Q: The target is the bacterial flagellar protein FliS: MVLLFEGAVRFLERARLALESRDTAAFHHNLNRADAILDELLATLDLSQGEIASRLQGIYVFCKRQLADARLARDSAAVARVARWLRELGEAFDAASRTLRSETGAHAPGGAVRA

The starting nanobody, numbered sequentially along its chain, is: QVQLQESGGGLVQAGGSLRLSCAASGSTDSIDVMGWYRQAPGKEREFVAGIFYDPPMLYADSVKGRFTISRDNAKNTVYLQMNSLKPEDTAVYYCAVALSILAVLSGYSARRIDYWGQGTQVTVSS

This is the structural model for those sequences.
Amino acid sequence: MVLLFEGAVRFLERARLALESRDTAAFHHNLNRADAILDELLATLDLSQGEIASRLQGIYVFCKRQLADARLARDSAAVARVARWLRELGEAFDAASRTLRSETGAHAPGGAVRA
Amino acid sequence: QVQLQESGGGLVQAGGSLRLSCAASGSTDSIDVMGWYRQAPGKEREFVAGIFYDPPMLYADSVKGRFTISRDNAKNTVYLQMNSLKPEDTAVYYCAVALSILAVLSGYSARRIDYWGQGTQVTVSS
Repeated sequence: MVLLFEGAVRFLERARLALESRDTAAFHHNLNRADAILDELLATLDLSQGEIASRLQGIYVFCKRQLADARLARDSAAVARVARWLRELGEAFDAASRTLRSETGAHAPGGAVRA
Repeated sequence: QVQLQESGGGLVQAGGSLRLSCAASGSTDSIDVMGWYRQAPGKEREFVAGIFYDPPMLYADSVKGRFTISRDNAKNTVYLQMNSLKPEDTAVYYCAVALSILAVLSGYSARRIDYWGQGTQVTVSS
């Protein structure tokens, strides 16, 4: 989970750099990679886990819409906002995962972890 | 620093409408979430409505279908259109700002709010 957020942020940062250098192919490529990570996050989401899962679904769907609009408008600020949001989520999940492992002593991190 | 200024409160008869406004000024570039909370006499402050950038929005069950939140990002202003007002809507209404998407994830927990307005009184008479 945390590695997916970090990967998406890295691709979005590369997409912004591609806009600055006017590298259209790199811009679309990096947006495609970030969008694929959002699809993976959505595909692994377990909505039976309650309201937090529904809130995450809404955030991921909104992020995908923002990136679709940013692609058409070449909107670097919109890409930066999505990167910031995904970084914040990644940091929150990383912190919650460390707390859960410390409390349970579990080495298998497959359970659902929520902020 | 973000400063918040509410307006639009007042006295209205049951069944009436009011529109609250809250203008944010100062360091507004990172405002992810704007929203409204309220506190009735003798009660704890409770969530009313929140908006993440534009949209999505979230409403407390008690106001769904009657209240509409909206946001003008160019003016850094959030609005609350309150229709079909009831005496139980009487409260001080507070504008709220969060700088983090975690406010959305928490279901707009008050602990995730970074800045609060001074509040505006709404009184609904029977």

A: All structures and binding effects described here are computed predictions, not measurements.

Q: The first trial is p.Tyr53Trp, in the binder's CDR2, where tyrosine rests against the target's Phe62 and Arg81. Would this variant be predicted to lose grip?

A: No, its predicted grip stays about the same. Tryptophan keeps both contacts and also reaches the target's Trp85, apparently to little benefit. The starting design remains the parent sequence.

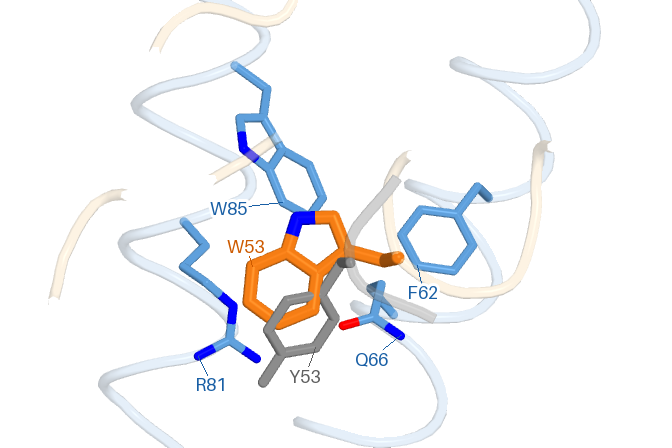
The p.Tyr53Trp substitution near target Phe62, Gln66, Arg81 and Trp85, with the old side chain gray, the new orange and target residues blue. Throughout, dashed lines are the polar contacts of just the one model drawn; some don't hold up in repeat predictions, and the text doesn't count them.

Q: The binder's neighboring Asp54 has no steady target contact. Is p.Asp54Gly predicted to bind more tightly than the parent sequence?

A: Yes, it is, and it becomes the new parent sequence. Glycine only grazes the target's Phe62, but the binder's Pro55 takes over from Pro56 against that ring. Pro56 now meets target Gly58, and binder Leu105 reaches target Leu89. Glycine's backbone freedom probably lets the loop settle better.

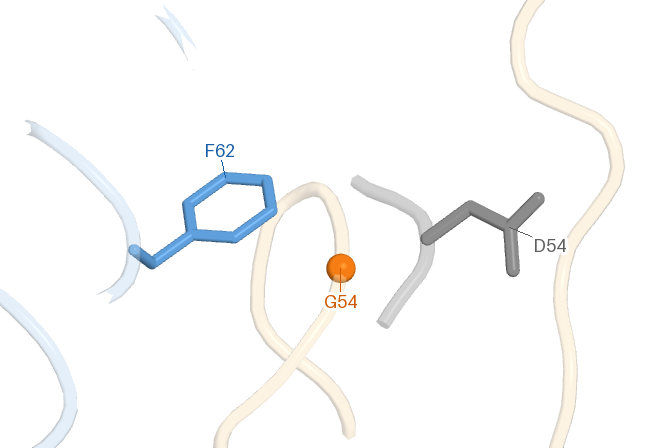
The p.Asp54Gly substitution near target Phe62.

Q: The binder's Tyr53 now touches target Phe62, Arg81 and Trp85, and hydrogen-bonds to Arg81. In this setting, is p.Tyr53Trp a weaker or stronger partner?

A: Apparently neither, in the predictions, so tyrosine stays. Tryptophan contacts the same residues without the hydrogen bond, suggesting that either aromatic ring serves.

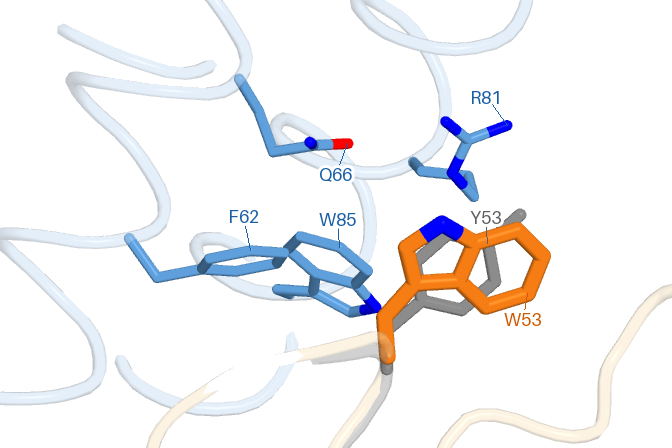
The p.Tyr53Trp substitution near target Phe62, Gln66, Arg81 and Trp85.

Q: The binder's Leu58, also in CDR2, makes no lasting target contact. Gain, loss or no change from p.Leu58Glu?

A: A predicted gain, and it joins the parent sequence. Glutamate forms a salt bridge with the target's Arg55. It also lies near the target's negatively charged Glu51, but the attraction seems to outweigh that repulsion.

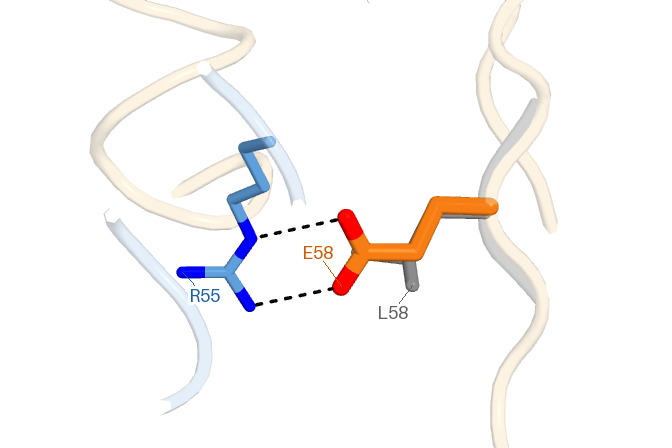
The p.Leu58Glu substitution near target Arg55.

Q: In the binder's CDR3, Ser100 hydrogen-bonds to target Glu88. Should p.Ser100His be considered a gain-of-binding variant?

A: No, predicted binding is neutral, and serine is kept. Histidine only brushes Glu88, so the serine's bond may be dispensable.

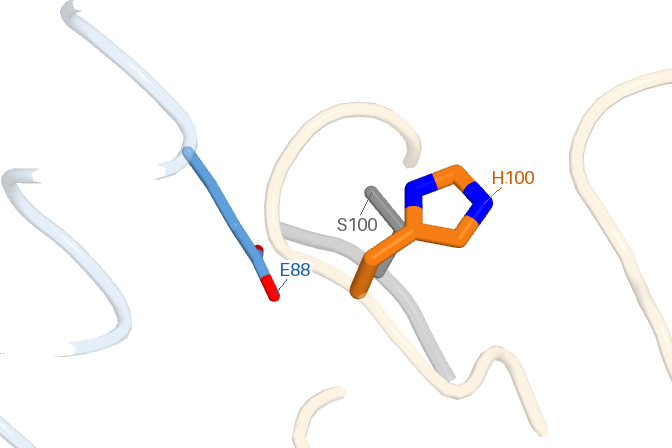
The p.Ser100His substitution near target Glu88.

Q: The binder's Pro56 lies against target Gly58 and Ile59. Would p.Pro56Ser loosen the grip?

A: Yes, the modelled grip loosens, so proline stays. Serine finds no steady contact, and the binder's Leu105 trades target Ile59 for Ile52. Proline's rigid, nonpolar ring probably fits the flat patch that glycine leaves on the target helix better than a small polar group does.

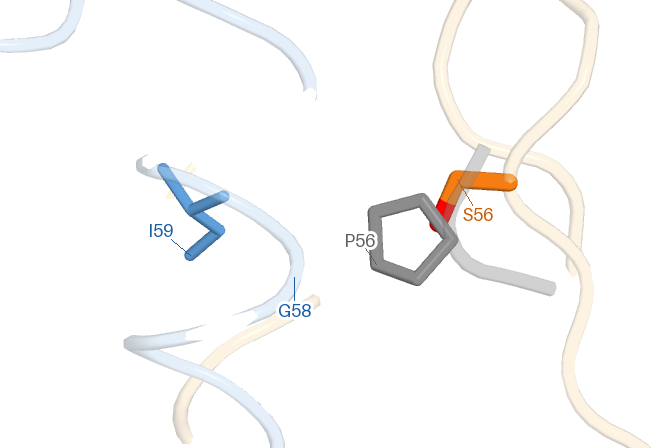
The p.Pro56Ser substitution near target Gly58 and Ile59.

Q: The binder's Gly54 just skims target Phe62. Does p.Gly54Ser bind more tightly than the parent sequence?

A: No, predicted binding is weaker, and glycine is retained. Serine has no stable contact. The binder's Pro56 leaves target Gly58 and displaces Pro55 from Phe62, while binder Tyr53 stops packing against target Arg81. This resembles the arrangement with aspartate, suggesting that even a small side chain prevents the preferred loop shape.

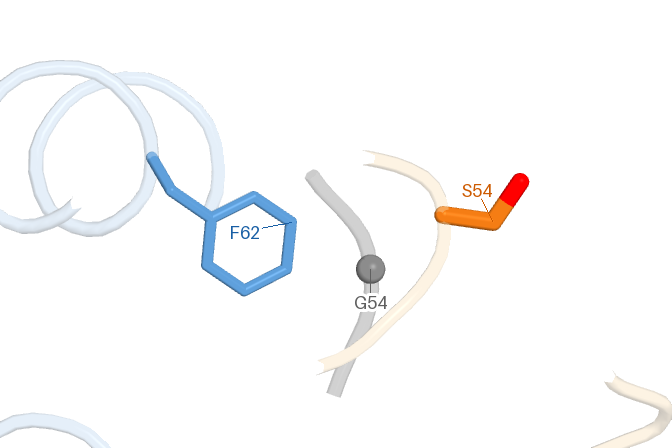
The p.Gly54Ser substitution near target Phe62.

Q: The binder's Arg112, in CDR3, has no consistent contact with the target. Is p.Arg112Tyr a weaker or stronger partner?

A: Neither, the predictions suggest, and the parent sequence stands. Tyrosine does not engage the target either, which may explain the indifference. The binder's Leu102 loses touch with target Ala92 at no evident cost.

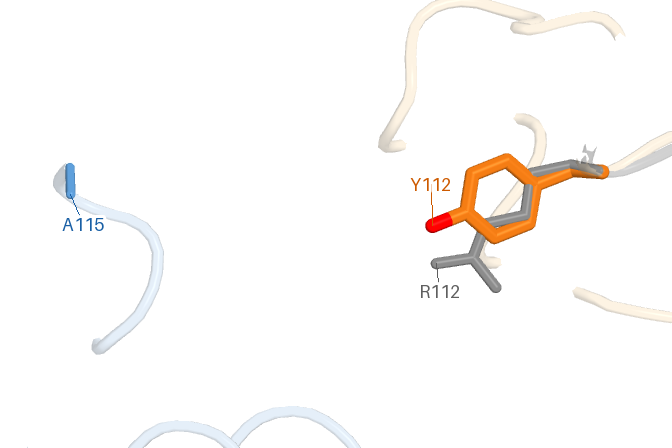
The p.Arg112Tyr substitution, shown with target Ala115.

Q: Next, p.Gly54Thr comes with p.Ile101Arg. The binder's Gly54 grazes target Phe62, while its Ile101 nestles among target Ile59, Trp85, Glu88 and Leu89, with a backbone hydrogen bond to Glu88. Gain, loss or no change?

A: A large predicted loss, so neither is kept. The complex cannot be modelled with confidence, leaving no new contacts to read. Threonine may restrict the loop, and arginine would bring a long, charged chain into a mostly hydrophobic site, but their effects cannot be separated.

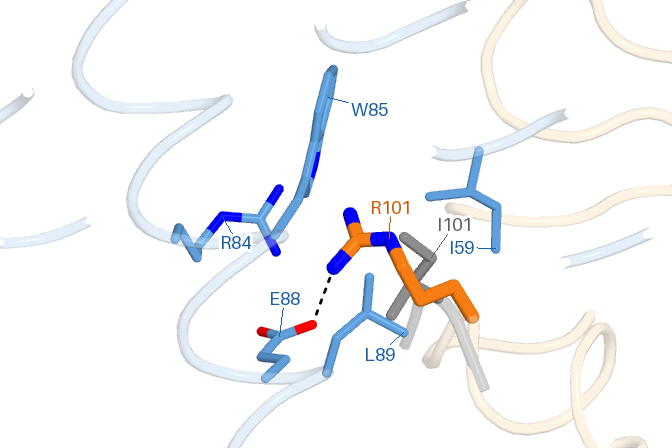
The p.Ile101Arg substitution with target Ile59, Arg84, Trp85, Glu88 and Leu89.

Q: The binder's Phe52 sits against target Phe62 and Trp85, and its Leu102 against target Ala92. Should p.Phe52Ile with p.Leu102Phe be considered a gain-of-binding variant?

A: No, it is predicted to lose a great deal of binding and is set aside. Both new residues keep the old contacts, and Phe102 adds target Glu88. However, binder Pro55 leaves Phe62, Ile101 stops packing against Glu88, and Leu105 loses its backbone hydrogen bond to target Arg55. Removing one aromatic ring, adding another, or both may unsettle the loops.

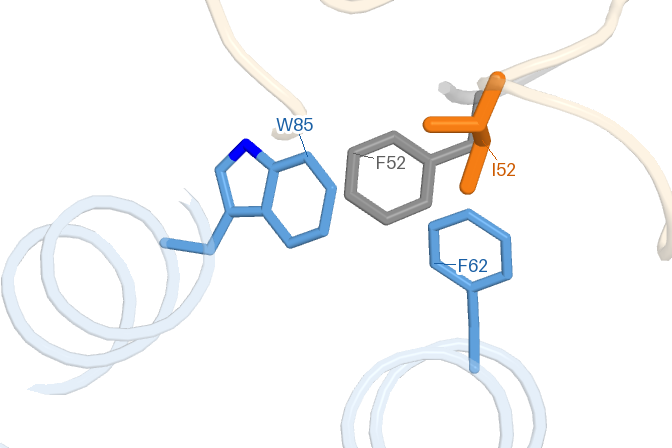
The p.Phe52Ile substitution near target Phe62 and Trp85.

Q: The binder's Tyr53 spans target Phe62, Arg81 and Trp85. If p.Tyr53Pro were made, would it lose grip?

A: Yes, its grip is expected to loosen, so tyrosine remains. Proline reaches only Trp85, and the binder's Asp32 no longer packs against that residue. Since tryptophan is tolerated, the position seems to need a broad ring, though proline may also distort the backbone.

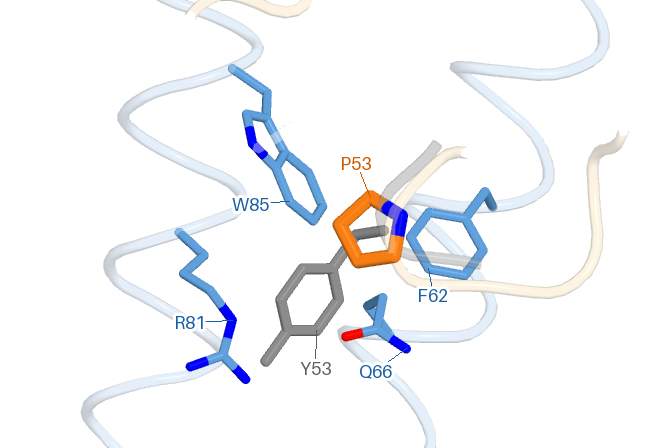
The p.Tyr53Pro substitution near target Phe62, Gln66, Arg81 and Trp85.

Q: The binder's Pro55 leans on target Phe62, and its Gly107, in CDR3, lightly touches target Arg55. Does p.Pro55Thr with p.Gly107Glu bind more tightly than the parent sequence?

A: No, computed binding is far weaker, and both are dropped. Threonine still meets Phe62, glutamate packs against Arg55 and forms a salt bridge, and binder Val104 also reaches Arg55. Yet binder Pro56 leaves target Gly58, and Leu105 loses its backbone bond to Arg55. Either substitution could be responsible; a new salt bridge does not guarantee a better fit.

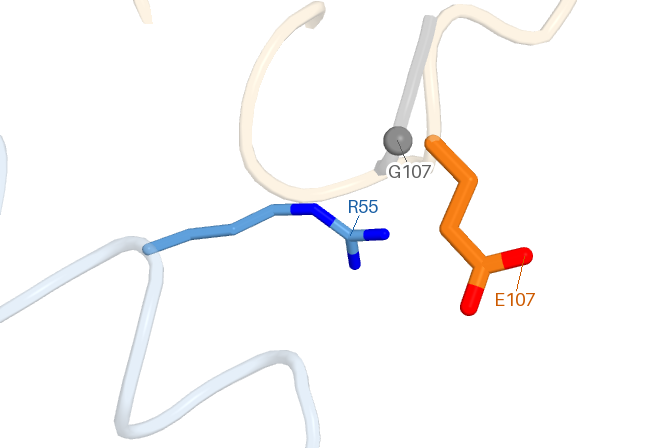
The p.Gly107Glu substitution near target Arg55.

Q: The binder's Leu102 contacts target Ala92. Is p.Leu102Glu a weaker or stronger partner?

A: Apparently neither, as modelled, so leucine stays. Glutamate still touches Ala92, although binder Ser100 loses its bond to target Glu88 and binder Leu105 shifts from target Ile59 to Ile52. Position 102 is probably exposed enough to accept a charge.

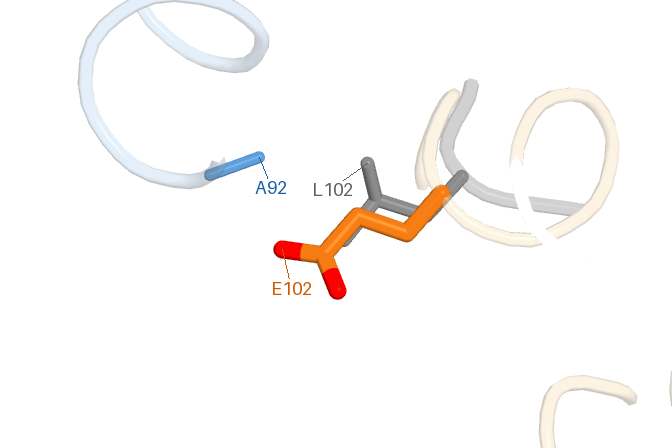
The p.Leu102Glu substitution near target Ala92.

Q: Now p.Ile101Val is paired with p.Leu105Val. The binder's Ile101 contacts target Ile59, Trp85, Glu88 and Leu89. Its Leu105 touches target Leu56, Ile59 and Leu89 and makes a backbone hydrogen bond to Arg55. Gain, loss or no change?

A: A predicted gain, and both enter the parent sequence. Val101 stops packing against Glu88 but keeps its backbone bond to that residue and its hydrophobic partners. Val105 exchanges the leucine's contacts for target Ile52. Smaller side chains may seat CDR3 more comfortably, but the contacts alone do not explain the gain, and neither valine can be credited separately.

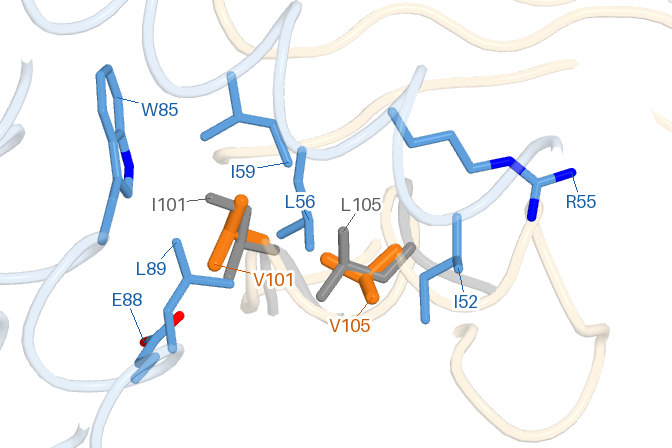
The p.Ile101Val and p.Leu105Val substitutions near target Ile52, Arg55, Leu56, Ile59, Trp85, Glu88 and Leu89.

Q: The binder's Pro55 still rests on target Phe62. Should p.Pro55Tyr be considered a gain-of-binding variant?

A: No, it loses predicted binding heavily, and proline is retained. Tyrosine keeps the Phe62 contact, and binder Tyr53 and Arg112 gain hydrogen bonds to target Arg81 and the backbone of target Arg114, respectively. But binder Met57 replaces Pro56 against target Gly58. Proline at 55 probably holds the loop in a shape that matters more than those extra bonds.

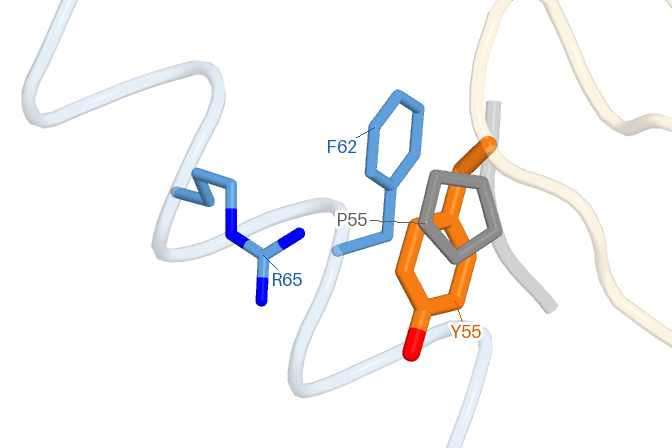
The p.Pro55Tyr substitution near target Phe62 and Arg65.

Q: The binder's Leu102 now touches target Leu89 as well as Ala92. Would p.Leu102Pro lose grip?

A: Yes, the predicted grip loosens sharply, so leucine is kept. Proline touches only Ala92. Binder Ser100 loses its bond to target Glu88, and binder Val105 leaves target Ile52 while gaining a backbone bond to Arg55. Since glutamate is tolerated here in an earlier parent sequence, the likely problem is proline's constrained backbone and missing amide hydrogen.

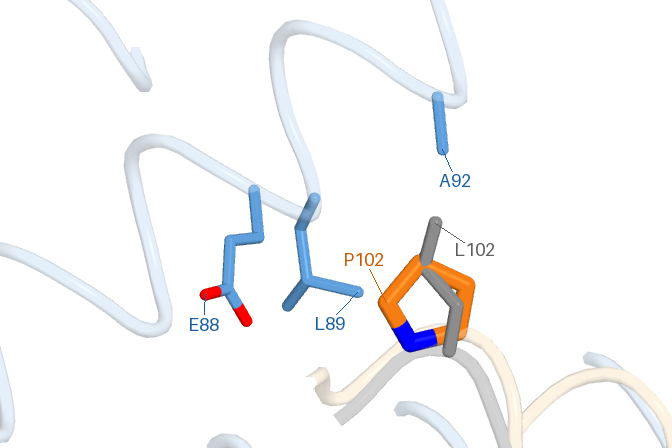
The p.Leu102Pro substitution near target Glu88, Leu89 and Ala92.

Q: The binder's Pro55 contacts target Phe62, and its Ser100 hydrogen-bonds to target Glu88. Does p.Pro55Leu with p.Ser100Ile bind more tightly than the parent sequence?

A: No, predicted binding is much weaker, and neither is adopted. Leucine meets Phe62, while isoleucine lies against Glu88 without the hydrogen bond. Binder Met57 again displaces Pro56 from target Gly58, and binder Val101 loses target Ile59. The resemblance to the tyrosine variant points toward position 55, though isoleucine may contribute.

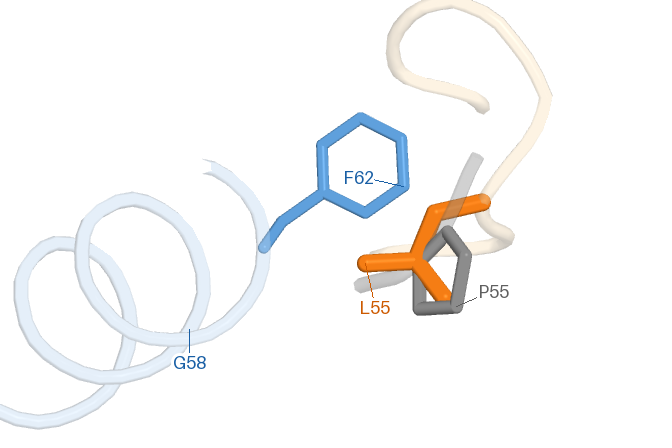
The p.Pro55Leu substitution near target Gly58 and Phe62.

Q: Which design is best overall?

A: The one carrying p.Asp54Gly, p.Leu58Glu, p.Ile101Val and p.Leu105Val. It is predicted to bind far better than the starting design, with a confidently modelled interface.

Its sequence is: QVQLQESGGGLVQAGGSLRLSCAASGSTDSIDVMGWYRQAPGKEREFVAGIFYGPPMEYADSVKGRFTISRDNAKNTVYLQMNSLKPEDTAVYYCAVALSVLAVVSGYSARRIDYWGQGTQVTVSS

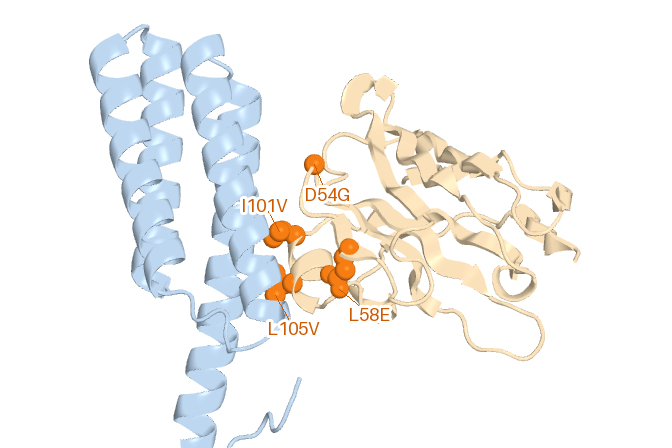
The final complex, with the target pale blue, the binder pale orange and side chains that differ from the start as orange spheres.

Q: What does this target want from a binder?

A: The predictions favor close nonpolar packing on its helices, around Ile59, Phe62, Trp85 and Leu89. In CDR2, that means aromatic rings at binder positions 52 and 53, with firmer evidence for 53, followed by Gly54, Pro55 and Pro56, which appear to shape the loop. In CDR3, they favor the compact valines at 101 and 105 together, with Val104 on target Ile59 and the backbone of 101 bonded to target Glu88.

Charged residues complete the modelled interface. Binder Glu58 pairs with target Arg55, and binder Asp32 in CDR1, never varied, pairs with target Arg84 and hydrogen-bonds to Trp85. Binder positions 100, 102 and 112 tolerate some change.

The predictions disfavor a side chain at binder position 54, replacing either CDR2 proline, and introducing proline at 53 or 102. Arginine at 101 is also suspect, though it appears only alongside another substitution. Extra contacts seem to count for little when they disturb the fit of the loops.